# Editing a minibinder against a DnaQ-like DNA polymerase III subunit

The target is a DnaQ-like DNA polymerase III subunit, or possibly one domain of it.

Target sequence: MKYFYDTEFLEDGKTIQLISIGIVADDGREYYAHVDGYDEDAAWGHEFVGREVMPHLATVTKTPRNQVAQEISEFMLPDSRPDLWGFFSSYDHVLLAQLYGTMLDLPAHFPMRTNDIAQLAQHQNIYALPHNPNAHNALADAHWTRNTYHWLTT

Starting binder, 89 residues: MEILMAFIYNKEKKEPPIEYEDLEEAKEFIEALAERLEEEDGNLSADEVQDLLYEYLGDLAEEGYEIFIFLTDGTWYYIDPDFNVELKQ

A model of the two together, with the target as the first chain:
């Protein structure tokens, strides 16, 4: 089954800190977490993240990282071969793996990569993608990624 | 159930899709079509879809349109260029 996910994060050019993750399965199931363990003061102080990301999370209770990792594993558990998709997904895959530790600490059935709808669009010479009306919310971005994938492939 | 994203696309013309909220006639058409699809449990005939398209778009209607309606429950409708409706998930 395909799973479409997006992350919001704080980066400084050396490290990336997961703030939130949204996952939409192709069967319509949703997972959404505000993830504990990032520098929240730095996130609020960041010009873009503080303005565009953090307001979406102000009322969402943080979940510990180890609980997020377990909940994501359970969300995908019925699937022996989850097929992961994102939009500009390089950081998303790193952030997903870091919930478990290193890339070698991913659950054995998780793929070693996330596919990228931006790459899919580029290969079709498609440069004008649909609007995302709720950008910078990880769950809304995951829905947008799924819907855009189906447009590109239908 | 509400529309998350919808648009009208002509693959042959390689033009950007007409997005649900960018053109009033397209918005009105998509809302009417989605309402009819909900009422009929996705069982609209090609002739009914075609009639709605021309009613709302009139002279703006073109051949070769594909229509995509993505819903909040994760289901979506695809209407092909011959106006055949498919419910997908």
């Amino acid at each position: 089954m395909k799973y479409f996910y997006d992350t919001e994060f704080l980066e400084d050019g050396k490290t990336i800190q997961l703030i939130s993750i949204g996952i939409v399965a192709d069967d319509g199931r949703e997972y959404y977490a505000h993830v504990d363990g990032y520098d929240e003061d730095a996130a609020w102080g960041h010009e873009f993240v503080g303005r565009e990301v953090m307001p979406h999370l102000a009322t969402v209770t943080k979940t510990p990282r180890n609980q997020v990792a377990q909940e994501i594993s359970e969300f995908m558990l019925p699937d022996s071969r989850p097929d992961l998709w994102g939009f500009f997904s390089s950081y998303d895959h790193v952030l997903l793996a870091q919930l478990y530790g290193t890339m070698l600490d991913l659950p054995a059935h998780f793929p070693m990569r996330t596919n990228d709808i931006a790459q899919l669009a580029q290969h079709q010479n498609i440069y004008a993608l649909p609007h995302n009306p709720n950008a910078h919310n990880a769950l809304a971005d995951a829905h947008w990624t799924r819907n855009t994938y189906h447009w590109l492939t239908t | 159930m509400e529309i998350l994203m919808a648009f009208i696309y002509n693959k042959e013309k390689k033009e950007p899709p007409i997005e649900y909220e960018d053109l009033e006639e397209a918005k009105e058409f998509i809302e009417a079509l989605a309402e009819r699809l909900e009422e009929e449990d996705g069982n609209l005939s090609a002739d009914e879809v075609q009639d709605l398209l021309y009613e709302y778009l009139g002279d703006l209607a073109e051949e070769g349109y594909e229509i995509f309606i993505f819903l909040t429950d994760g289901t979506w409708y695809y209407i092909d260029p011959d106006f055949n409706v498919e419910l997908k998930q």

The site centers on a helical stretch of the target bearing H143, W144, R146, N147, H150 and W151. Around it lie D26 to G28, the loop from A128 to H131, and T154 at the end of the chain. The binder faces it mainly with three strands and nearby loops.

All structures and binding outcomes here are computed, not measured. Each step edits the working design, the best so far, and is compared with it.

Step 1. Problem: True or false: W76Y with Q89K boosts predicted affinity. Solution: False; predicted affinity falls sharply, and the variant cannot be placed reliably. Binder W76, on strand 3, rests against target H150 and T154, while terminal Q89 hydrogen-bonds to the backbone of target D27. Tyrosine offers a smaller ring and lysine replaces an amide with a charge, so either could contribute. Both edits are dropped.

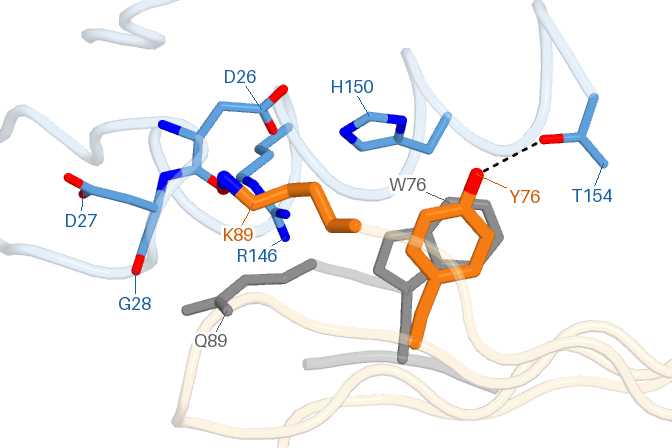
Q89K and W76Y near target D27, H150 and T154, with old side chains gray, new ones orange and target residues blue. Only one of the repeated predictions is pictured each time, with dashes for its possible hydrogen bonds; the description keeps to bonds found in a majority of the models.

Step 2. Problem: Is the K11Q, F70T variant a stronger predicted binder? Solution: No, it is predicted to be far weaker, with no dependable docking. Binder K11, in a loop, hydrogen-bonds to the backbone of target T154, and F70, on strand 2, covers target N147 and H150. Threonine probably cannot fill the ring's space, though K11Q may share the blame. Neither stays.

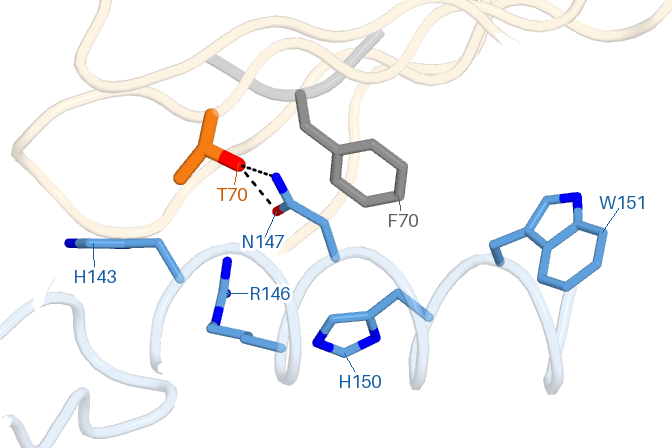
F70T beside target N147, H150 and W151.

Step 3. Problem: Rate M5N with F70D: helps, hurts, or neutral? Solution: It hurts predicted binding badly, leaving the binder's position uncertain. Binder M5, on strand 1, nestles among target P130, W144 and N147. Asparagine shortens its reach, while aspartate puts a charge where F70 lay against the helix. Burying a charge is generally costly, but the effects cannot be separated. Both are discarded.

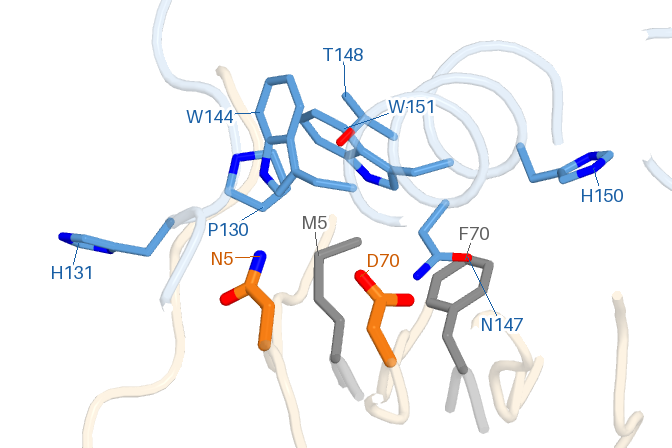
F70D and M5N, overlaid on the earlier pose, near target P130, W144, N147 and H150.

Step 4. Problem: What is the call on M5Q with Y78H: keep, cut, or indifferent? Solution: Keep; predicted binding improves. Binder Q5 trades methionine's nonpolar contacts for hydrogen bonds to target N147 and the H131 backbone. H78, on strand 3, touches target T154 as tyrosine did. Binder P17 also picks up target P130, while binder E19 loses its hold on P130 and H131. Glutamine's long reach and amide tip plausibly suit this partly polar spot, though the gain belongs to the pair. Both enter the working design.

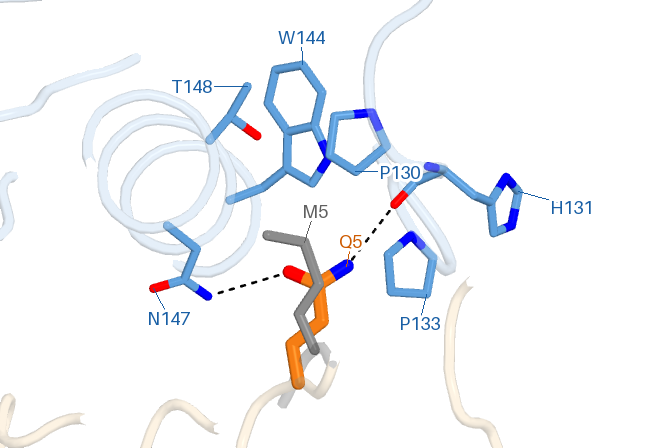
M5Q among target P130, H131, W144 and N147.

Step 5. Problem: Do P17L, E19D and H78V cost any predicted binding? Solution: No cost; predicted binding holds. Binder L17 gives up proline's contacts with target P130 and W151, D19 loses a faint brush with H131 and P133, and V78 still meets T154. Binder K11 regains its bond to T154, but the F70–H150 and W76–T154 contacts and the Q89–D27 hydrogen bond slip. The contacts do not explain why so much loss is tolerated. The working design stands.

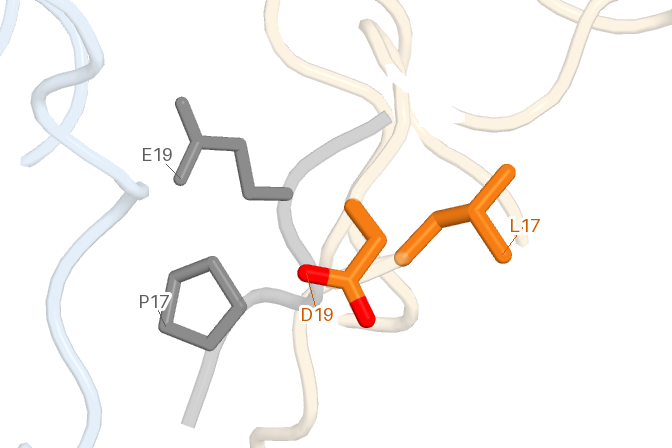
P17L and E19D, with the old binder overlaid on the new pose and no target residue close enough to draw.

Step 6. Problem: True or false: E19N, E21D and Q89R raise predicted affinity. Solution: True, predicted affinity goes up. In the binder's loop, N19 only grazes target H131, and position 21 stays out of contact. R89 exchanges glutamine's bond to target D27 for glancing contact with D26, D27 and R146. Arginine may suit those acidic aspartates, but no firm new contact accounts for the gain. All three carry forward.

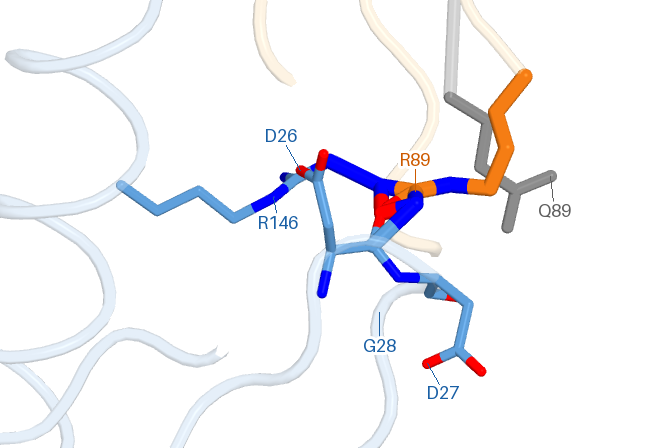
Q89R near target D26, D27, G28 and R146.

Step 7. Problem: Is the L4F, F70L variant expected to bind more strongly? Solution: No, it is expected to be much weaker, and no trustworthy complex emerges. Binder L4, on strand 1, leans on target H143, where phenylalanine may be too bulky. L70 stays hydrophobic but lacks the flat ring that covered target N147 and H150. Shape may therefore matter at either position. Both edits go.

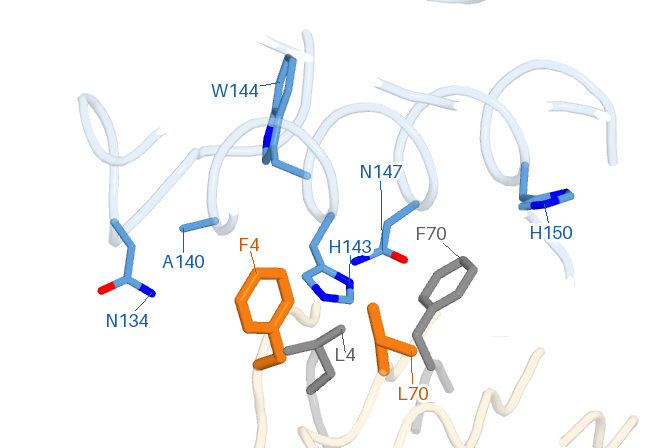
L4F and F70L near target H143, W144, N147 and H150.

Step 8. Problem: Rate P17M with F68T: helps, hurts, or neutral? Solution: It hurts, with a large predicted loss and no settled binding position. Binder P17 sits against target P130 and W151, and F68, on strand 2, against W151 and T154. Since the step 5 variant tolerates losing the proline, removing the F68 ring is the likelier cause, though methionine may bring its own trouble. Neither is kept.

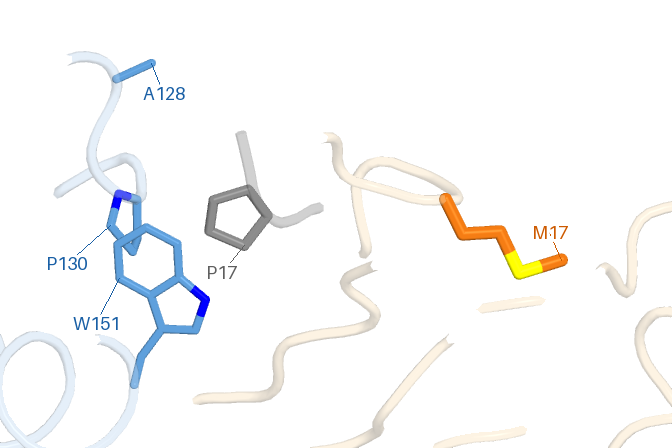
P17M, overlaid on the earlier pose, near target A128, P130 and W151.

Step 9. Problem: Keep, cut, or indifferent on G74Y, W76N and H78T? Solution: Cut; predicted binding worsens greatly, and the docking becomes unreliable. All three lie on binder strand 3. G74 hydrogen-bonds through its backbone to target R146, a close approach that tyrosine could obstruct. The other edits remove rings lying over target H150 and T154, so there are several possible causes.

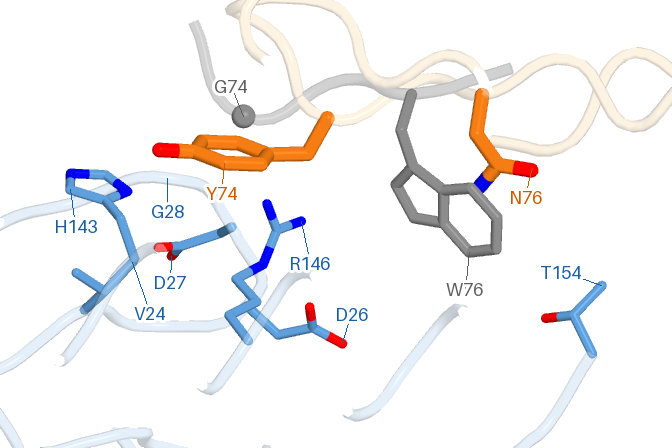
G74Y and W76N, overlaid on the earlier pose, near target D27, H143, R146 and T154.

Step 10. Problem: Does Q5Y with R89Q cost any predicted binding? Solution: Yes, a great deal of predicted binding is lost. Binder Y5 keeps the bond to the target's H131 backbone and presses against P130, P133 and N147, but no longer hydrogen-bonds to N147. Q89 restores a bond to the target's D27 backbone. The ring may be a poor substitute for the amide that pairs with N147, despite touching more of the target. Both edits are dropped.

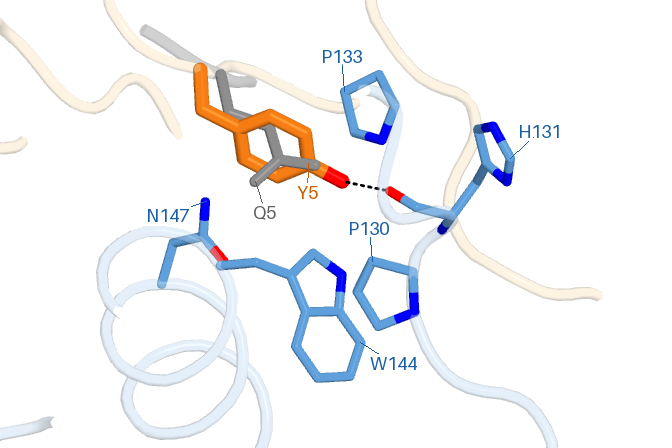
Q5Y among target P130, H131, P133 and N147.

Step 11. Problem: True or false: P17V with W76T improves predicted affinity. Solution: False; predicted affinity drops steeply, without a credible bound arrangement. Valine replaces the binder proline beside target P130 and W151, and threonine replaces the broad tryptophan over H150 and T154. The echo of steps 1 and 9 points toward W76, without isolating it. Neither edit survives.

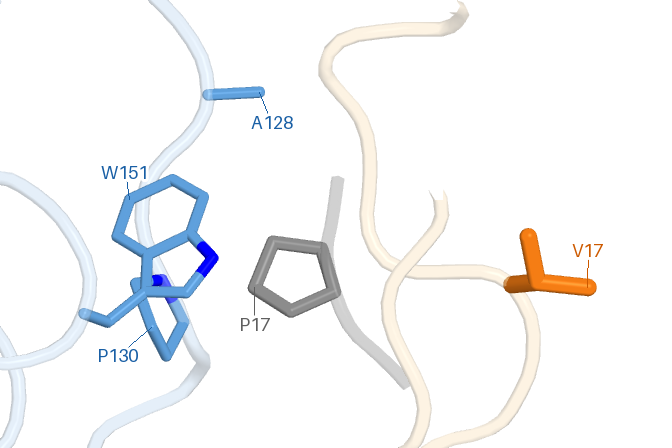
P17V, overlaid on the earlier pose, near target A128, P130 and W151.

Step 12. Problem: Is the L23N, E28D variant a stronger predicted binder? Solution: Yes, it is predicted to be stronger. Binder position 23 is in a loop and position 28 is in helix 1, and neither steadily touches the target before or after. An effect on the binder's own shape is possible, but the contacts offer no explanation. Both join the working design.

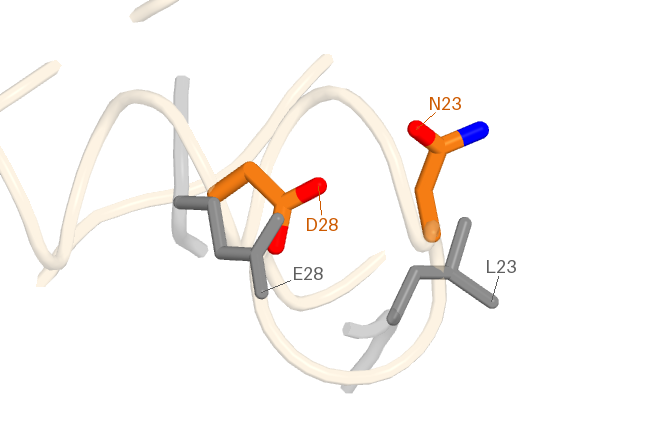
L23N and E28D, with no target residue close enough to draw.

Step 13. Problem: Rate T75S with N84E: helps, hurts, or neutral? Solution: Neutral for predicted binding. The edits remove a methyl group from binder strand 3 and add a charge to strand 4. Neither position engages the target in either form, which fits the flat result. The working design is unchanged.

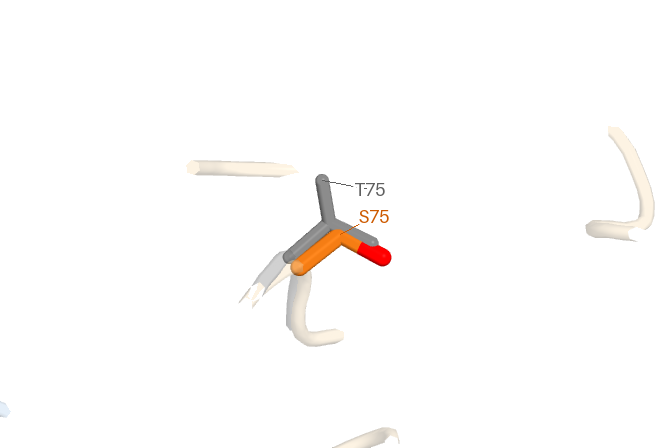
T75S, with no target residue near enough to show.

Step 14. Problem: What is the call on E12D with Y65L: keep, cut, or indifferent? Solution: Cut; predicted binding worsens. Both positions are in binder loops and make no lasting target contact, before or after. A shorter acid or a lost ring might unsettle the loops next to the binding strands, but that is conjecture.

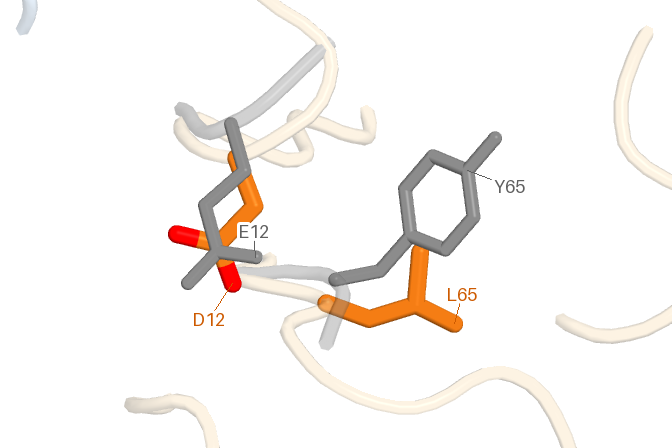
E12D and Y65L, with no target residue within drawing range.

Step 15. Problem: Do E12D, E25K and T75S cost any predicted binding? Solution: Yes, the predicted loss is large. None of these binder positions steadily meets the target, so the contacts cannot say why. T75S appears tolerated in step 13, casting suspicion on E12D, shared with step 14, or the charge reversal at position 25 in helix 1. All three are discarded.

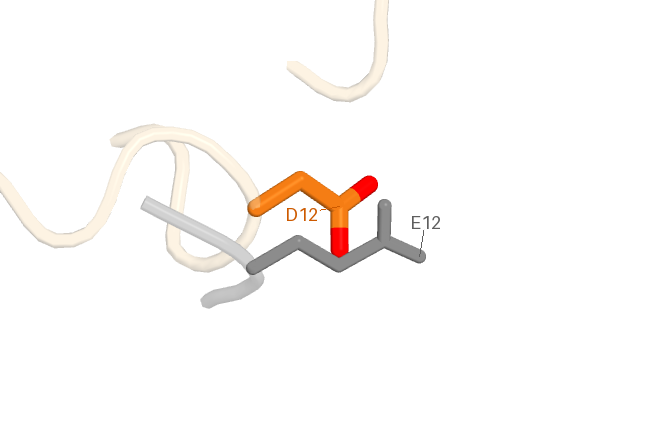
E12D, with no target residue close enough to draw.

Step 16. Problem: True or false: Q5E, Y9T and W76Q boost predicted affinity. Solution: False; predicted affinity goes far down. Binder E5 still hydrogen-bonds to target N147 but loses the H131 backbone, perhaps because glutamate lacks the amide's donor group. Q76 only skims target H150 and lets go of T154. On strand 1, T9 keeps tyrosine's contact with target W151 and adds a hydrogen bond, while binder K13 reaches I126 and W151. These additions apparently cannot offset the losses, and the edits are dropped.

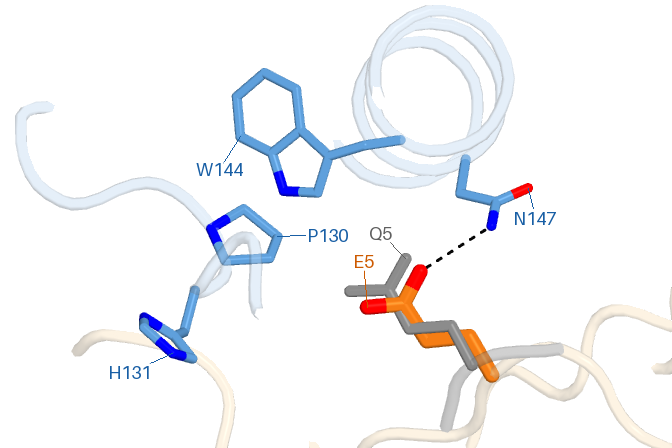
Q5E among target P130, H131, W144 and N147.

Step 17. Problem: Is the E63D, H78Y, R89Q variant a stronger predicted binder? Solution: No, it is predicted to bind about as well. Binder position 63, in helix 3, stays clear of the target, and Y78 meets target T154 as histidine does. In the working design R89 now rests against target D27 and bonds to its backbone, a bond Q89 preserves. This tolerance makes the position 5 edits the likelier drivers in steps 4 and 10. The working design stands.

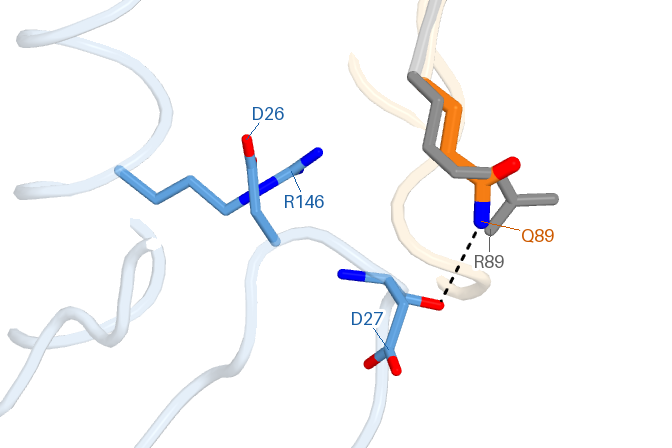
R89Q near target D26, D27 and R146.

Step 18. Problem: Rate Q5V with P17W: helps, hurts, or neutral? Solution: It hurts predicted binding severely, and the binder finds no reliable placement. Valine's side chain cannot make the hydrogen bonds from binder Q5 to target H131 and N147. Tryptophan may also crowd the space where binder P17 meets target L129, P130 and W151. Neither is adopted.

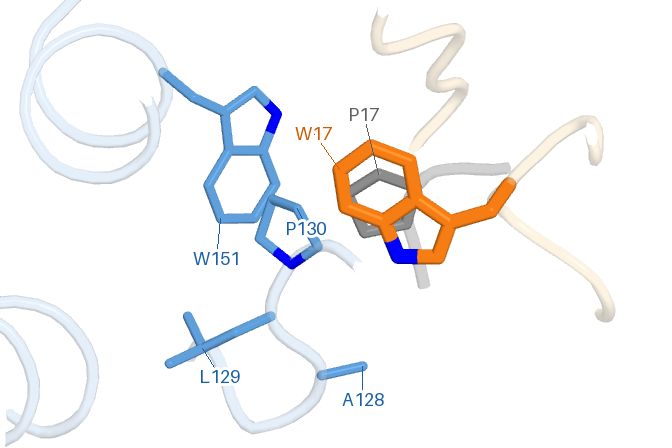
P17W near target A128, L129, P130 and W151.

The overall best is the step 12 design, which carries M5Q, E19N, E21D, L23N, E28D, Y78H and Q89R. It is predicted to bind far better than the start, with a confidently modelled interface.

Final sequence: MEILQAFIYNKEKKEPPINYDDNEEAKDFIEALAERLEEEDGNLSADEVQDLLYEYLGDLAEEGYEIFIFLTDGTWYHIDPDFNVELKR

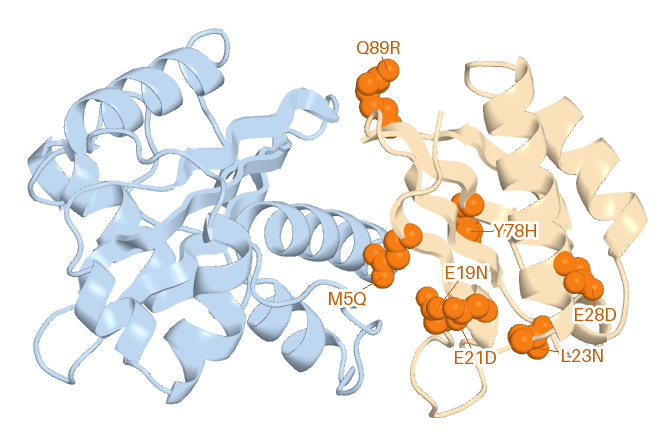
The final complex, with the target pale blue, the binder pale orange and side chains that differ from the start as orange spheres.

So what does this target want? The predictions favor an aromatic face over its helix: binder F7 and Y9 at target W151, F68 at W151 and T154, F70 at N147 and H150, and W76 at H150 and T154. They also favor glutamine at binder position 5, linking target N147 to the H131 backbone.

Around that core, the favored design keeps binder L4 against target H143, a small G74 at R146, and P16 and P17 along the target's A128 to P130 loop. Binder position 78 accepts histidine, tyrosine or valine, and position 89 accepts arginine or glutamine beside target D27.

The predictions argue against shrinking the rings at binder positions 68, 70 and 76, adding bulk at 4 or 74, or replacing Q5 with tyrosine, glutamate or valine. Every such edit comes paired with others, so these are patterns, not isolated effects. Edits away from the interface deserve checking too, since they move predicted binding in both directions.